Designing a minibinder for a Bacteroidales protein

How does a small protein grip a surface made largely of β-strands, where backbone groups need hydrogen-bond partners and greasy side chains lie among charged ones? The target here is a calcineurin-like phosphoesterase C-terminal domain-containing protein from Bacteroidales, possibly a single domain of it.

Target sequence: YEHNIGAACGAWSAGHVNRCGAPNGYLVVEVKGDDVKWRYKATGCSPDYQFRLYKPGEFESQKDYVVANIWDWDRTYTVNWYEDGVLKGAMQAFDDEDQDYINMVKGKKTGYHTRHLFRAQPAKGTKSVKVVVKNRFGEVFTKEVKL

Starting binder, 94 residues: PFREDFARALREVAKEVENNDFGAALLDPEDPGPDTYVIIIANNAIAIIRGNGEKPVVVNVEDEDVVVEIELPFAKVTIKITGDRITIIIDFRS

In silico complex, binder last:
């Protein structure tokens, strides 16, 4: 019986985020009987801080998109978005360098791509976007950004 | 400056573990009990914390490819660290 945690990359960097955009943190694994759960814990943050959103314009290579970095993502996750309260469906995964990491290194691109980035393009005039992430254990994390 | 930032990060994790601020009780939020094992994996440092105040076991791992085997009463836990990938294998024995 095997659990692969493929997206739990570097735990610490000299700055505030790792090269994949994950905040500094650590993995917490609980085992009881034949039950197991885990969660990435960002240091100094709530245990519920599990992904970051970028508004349109904030992710420079994806200026028209809302972008999510879900640093503990695996293929069992669901990543849905809502536009002004209306469910639009799954966000699209893409491969890129994380924007918070680029900002930390003063705009210098390093070639470190990550695959736990997701995007959705809101219609012109949209007032809010909500992203709902459900992990492999059925735990739900929600963030909303005003546009 | 780099070594100081790294040392500070280690101390912050240790402080959260000491204060139980790591988001414990994932499996049993109301009563984790003494038979719940908590494993903290922070870079190349692995700490095993049993529930209800058991003495933690800390395993410091090398910088190379690492395999750590942990024998629990009901399972064998293998933690493999290769580059930036962590694999956790749990063999339940009941």
């Amino acid at each position: 019986y095997e659990h692969n945690i493929g997206a739990a990359c570097g735990a610490w960097s000299a700055g505030h985020v790792n090269r994949c955009g994950a905040p500094n943190g650590y993995l917490v694994v609980e085992v009881k009987g034949d039950d197991v759960k885990w969660r990435y814990k960002a240091t100094g943050c709530s245990p519920d801080y599990q992904f970051r959103l970028y508004k349109p314009g904030e992710f420079e290579s994806q200026k028209d998109y809302v972008v999510a970095n879900i640093w503990d993502w695996d293929r069992t996750y669901t990543v849905n978005w809502y536009e002004d309260g209306v469910l639009k469906g799954a966000m699209q995964a893409f491969d890129d360098e994380d924007q918070d990491y680029i900002n930390m290194v003063k705009g210098k691109k390093t070639g470190y791509h990550t695959r736990h980035l997701f995007r959705a393009q809101p219609a012109k005039g949209t007032k809010s976007v909500k992203v709902v992430v459900k992990n492999r254990f059925g735990e739900v994390f929600t963030k909303e950004v005003k546009l | 400056p780099f070594r100081e930032d790294f040392a500070r990060a280690l101390r912050e994790v240790a402080k959260e573990v000491e204060n139980n601020d790591f988001g414990a009780a994932l499996l049993d939020p109301e009563d984790p009990g003494p038979d719940t094992y908590v494993i903290i994996i922070a870079n190349n440092a692995i700490a095993i914390i049993r529930g209800n105040g058991e003495k933690p076991v800390v395993v410091n791992v090398e910088d190379e490819d690492v395999v750590v085997e942990i024998e629990l009463p009901f399972a064998k836990v293998t933690i493999k660290i290769t580059g930036d990938r962590i694999t956790i294998i749990i063999d339940f024995r009941s």

All structures and outcomes below are computed, and none is measured. Each round edits the baseline, meaning the best binder so far.

1. Problem: Do methionine in place of Glu16, alanine in place of Tyr37 and arginine in place of Leu72 bring a gain in affinity? Solution: No, predicted affinity drops sharply, and the baseline stays. In a binder loop, Glu16 forms a salt bridge with target Lys41 and hydrogen bonds with target Tyr26 and Gly44, which methionine cannot reproduce. The variant cannot be placed reliably, however, and either strand edit could also be responsible.

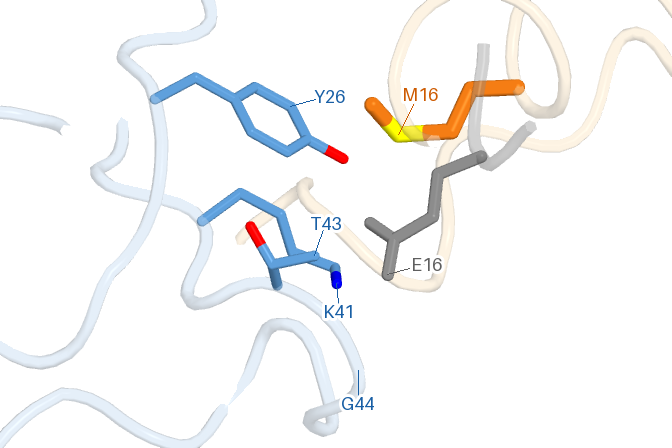
Methionine (orange) in place of Glu16 (gray), laid onto the baseline pose, with target Tyr26, Lys41, Thr43 and Gly44 (blue). Throughout, dashed lines are the polar contacts of just the one model drawn; the discussion ignores those that don't recur across predictions.

2. Problem: With valine in place of both Ile88 and Ile90, and arginine in place of Asp91, does the binder hold on any differently? Solution: Yes, it is predicted to hold better, and all three edits carry forward. The binder's sixth strand slides its backbone pairing by two residues: position 88 moves from target His3 to Ile5, and position 90 from target Tyr1 to His3. Valine, compact and comfortable in strands, may suit this alignment. Arg91 only grazes the target.

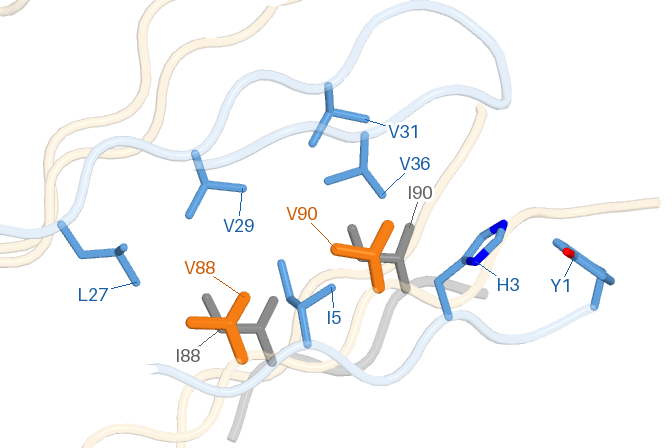
Valines in place of Ile88 and Ile90, with target Tyr1, His3, Ile5, Val29 and Val36.

3. Problem: Can a variant with tyrosine in place of Ile41 and histidine in place of Val88 out-bind the baseline? Solution: No, it is predicted to fall far short. On the binder's first strand, position 41 loses its backbone bond and packing with target Leu27. His88 keeps its backbone bond but sets a polar ring against target Ile5, Leu27 and Trp38. This greasy patch plausibly prefers smaller, nonpolar partners.

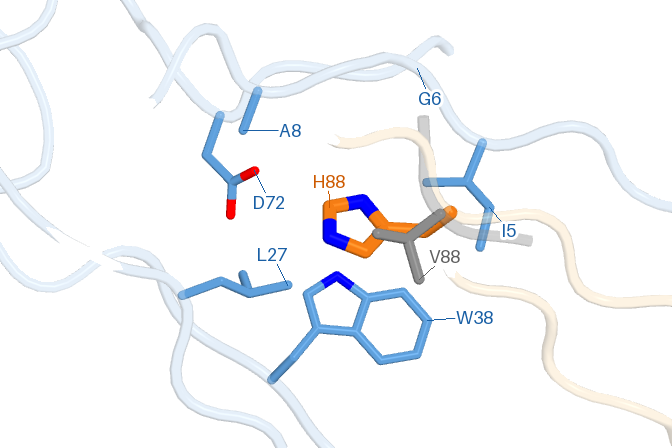
Histidine in place of Val88, the old binder laid onto the new pose, with target Ile5, Leu27 and Trp38.

4. Problem: Do isoleucine in place of Phe22, proline in place of Leu27 and arginine in place of Asp31 reduce binding? Solution: Yes, predicted binding falls. Loop residue Leu27 lies against target Glu30, Val31, Lys32, Val36 and Lys37, whereas Pro27 meets only target Glu139. Position 31 loses its backbone bond to target Lys32, while Ile22 keeps the old partners. Proline's rigid ring may redirect the loop.

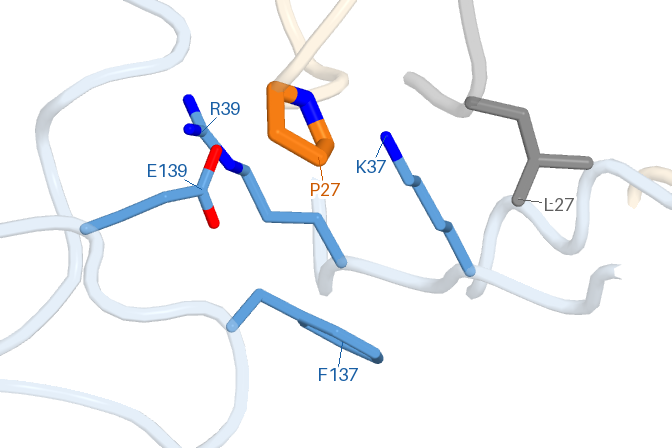
Proline in place of Leu27, the old binder laid onto the new pose, with target Lys37, Arg39 and Glu139.

5. Problem: Would a variant with alanine in place of Leu26 and arginine in place of Val38 bind better or worse? Solution: Neither; the prediction is about the same, so the baseline stays. In the binder's second helix, Ala26 gives up contact with target Lys37, Trp38 and Arg39. On its first strand, Arg38 gains a salt bridge to target Glu30. The effects may cancel, or both may be small.

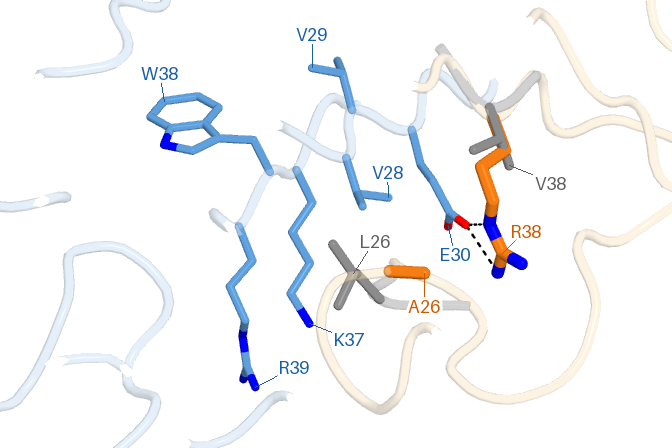
Alanine in place of Leu26 and arginine in place of Val38, with target Val28, Glu30, Lys37, Trp38 and Arg39.

6. Problem: Do histidine in place of Leu10 and asparagine in place of Phe74 bring a gain in affinity? Solution: Yes, predicted affinity improves, giving a new baseline. Position 10, in the first helix, leaves target Trp12, and loop position 74 now only brushes target Gly33. Binder Glu16 gains packing against target Tyr26, but the contacts do not clearly explain the improvement.

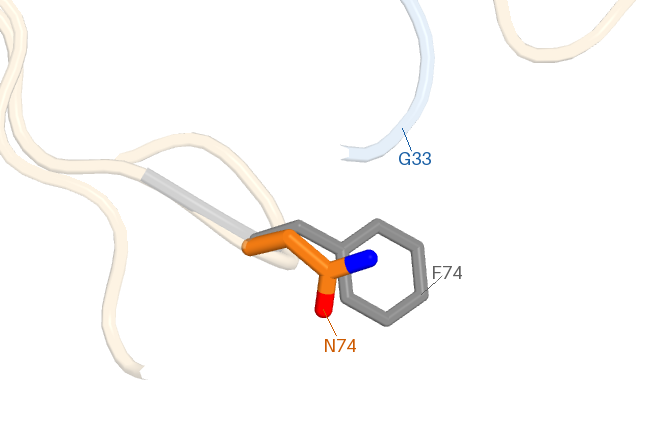
Asparagine in place of Phe74, with target Gly33.

7. Problem: With valine in place of both Thr36 and Ile40, does the binder hold on any differently? Solution: Yes, its predicted hold is far weaker. Both edits lie on the first strand. Position 36 loses its hydroxyl and trades target Glu30 for Lys32, while the shorter Val40 no longer reaches target Val28. Binder Leu27 sheds contacts too, suggesting that small changes here disturb neighboring packing.

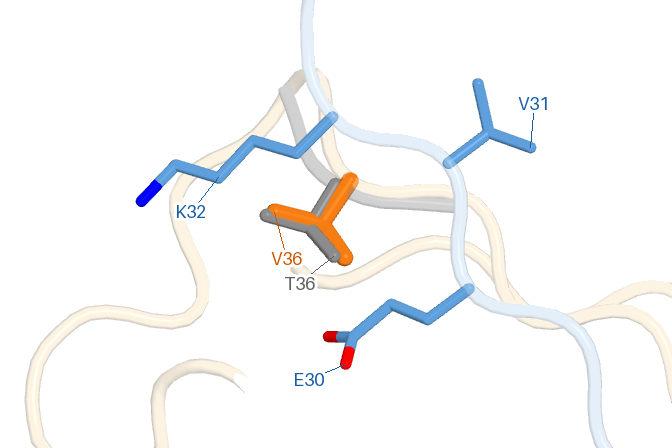
Valine in place of Thr36, with target Glu30, Val31 and Lys32.

8. Problem: Can a variant with valine in place of Ala24, glutamine in place of Tyr37 and aspartate in place of Asn43 out-bind the baseline? Solution: No, it falls far short in the prediction. In the baseline, Ala24 skims target Glu30, Tyr37 pairs with the backbone of target Val31, and Asn43 rests against target Trp12. No dependable arrangement emerges for the variant, so the cause remains open.

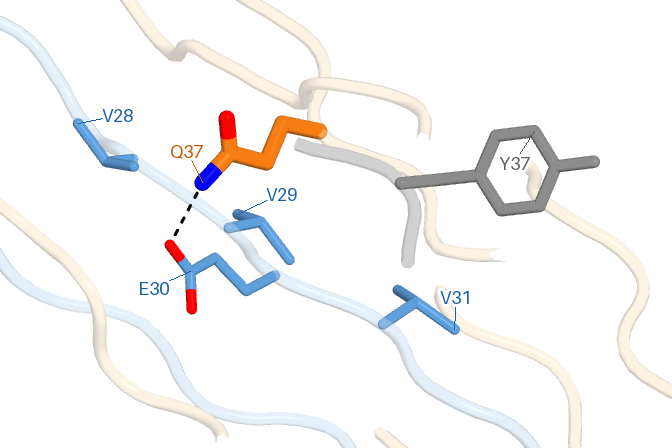
Glutamine in place of Tyr37, with target Val28 through Val31.

9. Problem: Do aspartate in place of Leu26, phenylalanine in place of Asn43 and threonine in place of Val90 reduce binding? Solution: Yes, computed binding falls steeply. Asp26 loses the leucine's contacts, perhaps repelled by target Glu30, since uncharged alanine is tolerated in round 5. Thr90 loses the backbone bond to target His3. Phe43 adds contact with target Ala11, evidently without rescuing the variant.

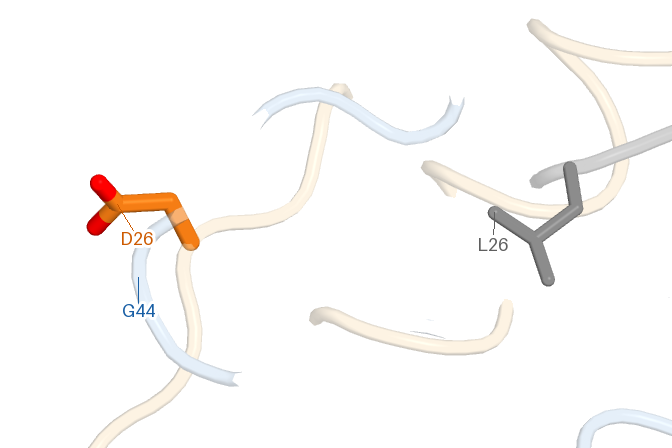
Aspartate in place of Leu26, the old binder laid onto the new pose, with target Gly44.

10. Problem: Would a variant with tyrosine in place of Phe6, alanine in place of Leu26 and arginine in place of Gly83 bind better or worse? Solution: Neither; predicted binding is about level, and the edits are dropped. Tyr6 still lies against target Trp12, Ala26 keeps only target Glu30, and Arg83 approaches the like charge of target Arg19. A new backbone bond between binder Asp35 and target Gly33 may offset lost packing.

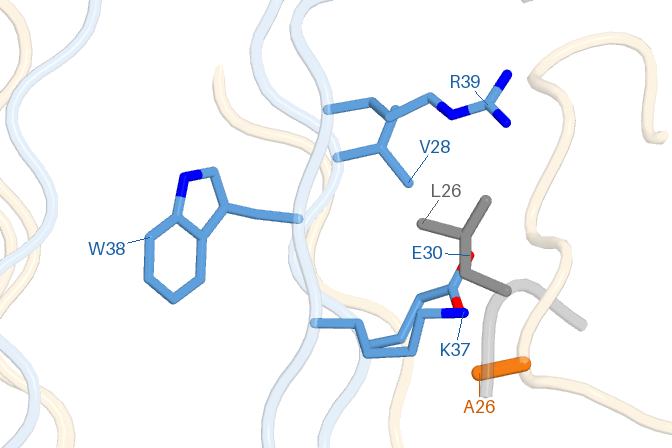
Alanine in place of Leu26, with target Glu30, Lys37, Trp38 and Arg39.

11. Problem: Do leucine in place of Phe22 and valine in place of Pro32 bring a gain in affinity? Solution: No, predicted affinity is essentially unchanged, and the baseline stays. Position 22 lets go of target Tyr26 and Val28, but binder Leu26 picks up the latter, possibly compensating. Loop position 32 hardly reaches target Lys32 with either side chain.

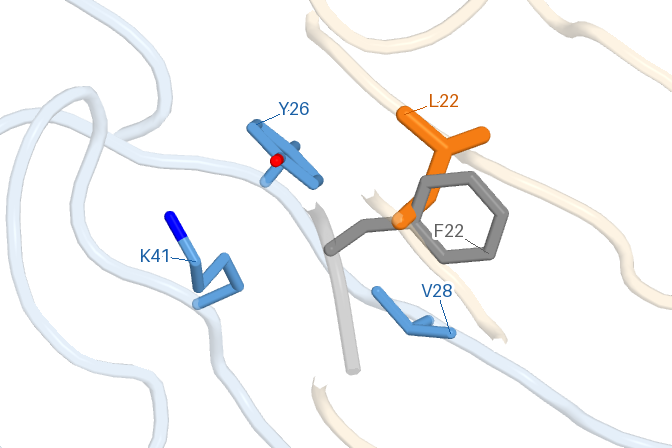
Leucine in place of Phe22, with target Tyr26, Val28 and Lys41.

12. Problem: With isoleucine in place of Ala25 and arginine in place of Asp28, does the binder hold on any differently? Solution: Yes, its modelled hold improves, and both edits are kept. In the second helix, Ile25 exchanges a backbone bond to target Glu30 for packing against target Lys41 and Pro47. Reversing the charge at loop position 28 replaces a salt bridge to target Lys32 with bridges to target Glu30 and Asp35. The whole binder shifts, and its His10 now hydrogen-bonds to target Tyr26, so the benefit may be spread widely.

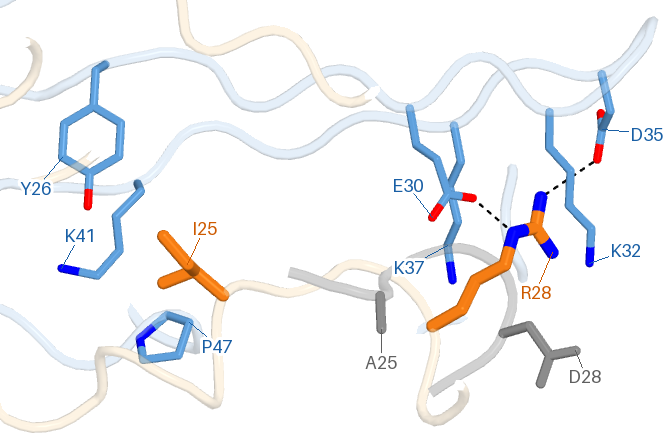
Isoleucine in place of Ala25 and arginine in place of Asp28, the old binder laid onto the new pose, with target Glu30, Lys32, Asp35, Lys41 and Pro47.

13. Problem: Can a variant with valine in place of Thr36 and leucine in place of Val38 out-bind the baseline? Solution: No, it is predicted to fall far short, with no trustworthy placement on the target. Baseline Thr36 sits against target Glu30 and Lys32, while Val38 makes only glancing contact. Valine at 36 also features in round 7, hinting that these charged neighbors favor a hydroxyl, though neither round isolates the edit.

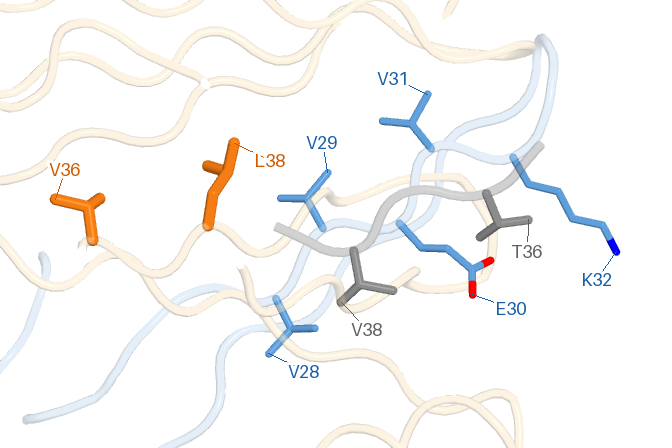
Valine in place of Thr36 and leucine in place of Val38, laid onto the baseline pose, with target Val28 through Lys32.

14. Problem: Do leucine in place of Ile39 and arginine in place of both Ile81 and Gly83 reduce binding? Solution: No, they increase predicted binding and join the baseline. Leu39 preserves the backbone bond to target Val29, and Arg81, on the fifth strand, lightly touches target Trp12. Loop residue Arg83 packs against target Arg19 despite their like charges. Binder Asp84 gains contact with target Tyr112, and binder Val90 with target Val31, so broader packing may explain the gain.

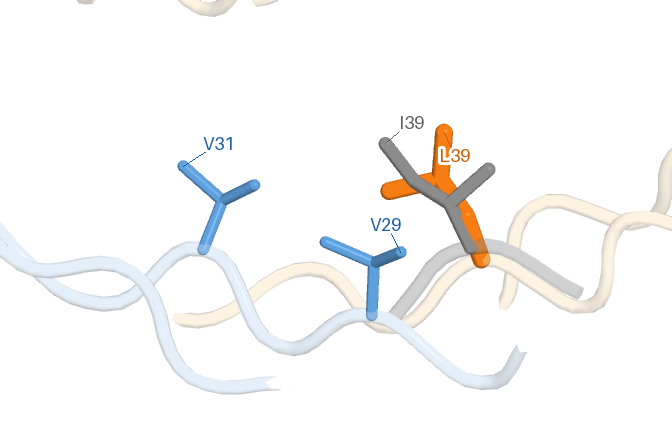
Leucine in place of Ile39, with target Val29 and Val31.

15. Problem: Would a variant with methionine in place of Phe6 and phenylalanine in place of Tyr37 bind better or worse? Solution: Far worse than the baseline, according to the prediction. Met6 trades a faint contact with target Val28 for packing against target Trp12, and Phe37 retains the backbone bond to target Val31. These contacts do not explain the loss. Every variant lacking binder Tyr37 fares badly, so its side chain may matter, but it never changes alone.

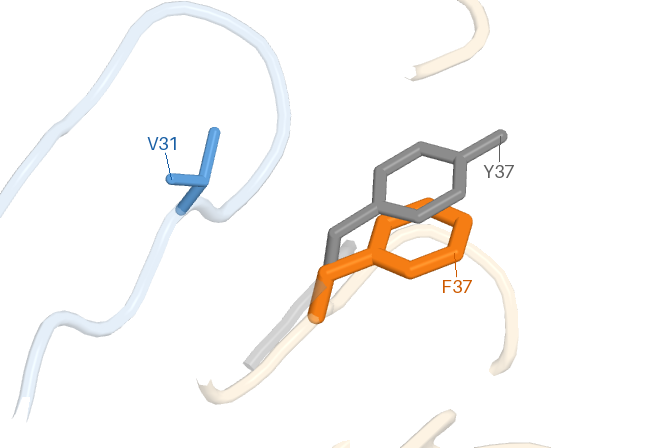
Phenylalanine in place of Tyr37, with target Val31.

The best design comes from round 14 and also carries the edits of rounds 2, 6 and 12. It is predicted to bind far better than the start, with a confidently modelled interface.

Final binder: PFREDFARAHREVAKEVENNDFGAILLRPEDPGPDTYVLIIANNAIAIIRGNGEKPVVVNVEDEDVVVEIELPNAKVTIKRTRDRITVIVRFRS

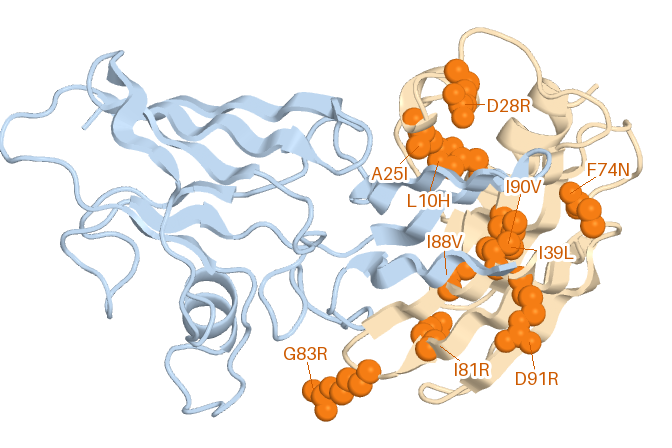
The final complex, with the target pale blue, the binder pale orange and side chains that differ from the start as orange spheres.

What does this target want? The predictions favor backbone pairing along two binder strands. Binder positions 37, 39 and 41 pair with target Val31, Val29 and Leu27, while binder positions 86, 88, 90 and 92 pair with target Ala7, Ile5, His3 and Tyr1. The favored binder has aliphatic side chains at 39, 41 and 86, valines at 88 and 90, and a broadly packing phenylalanine at 92, along with threonine at 36 and tyrosine at 37.

Around these strands, the predictions favor complementary polar groups: binder His10 and Glu16 meet target Tyr26, and binder Glu16, Arg28, Asp84 and Arg91 form salt bridges with target Lys41, Glu30, Arg19 and Glu2, respectively. Nonpolar binder residues at 25 to 27 add packing.

The predictions disfavor variants with polar residues at 88 or 90, a bulky ring at 41, negative charge at 26, proline at 27, valine at 36, or a replacement for Glu16 or Tyr37. Because every round combines edits, each of these cautions remains an inference.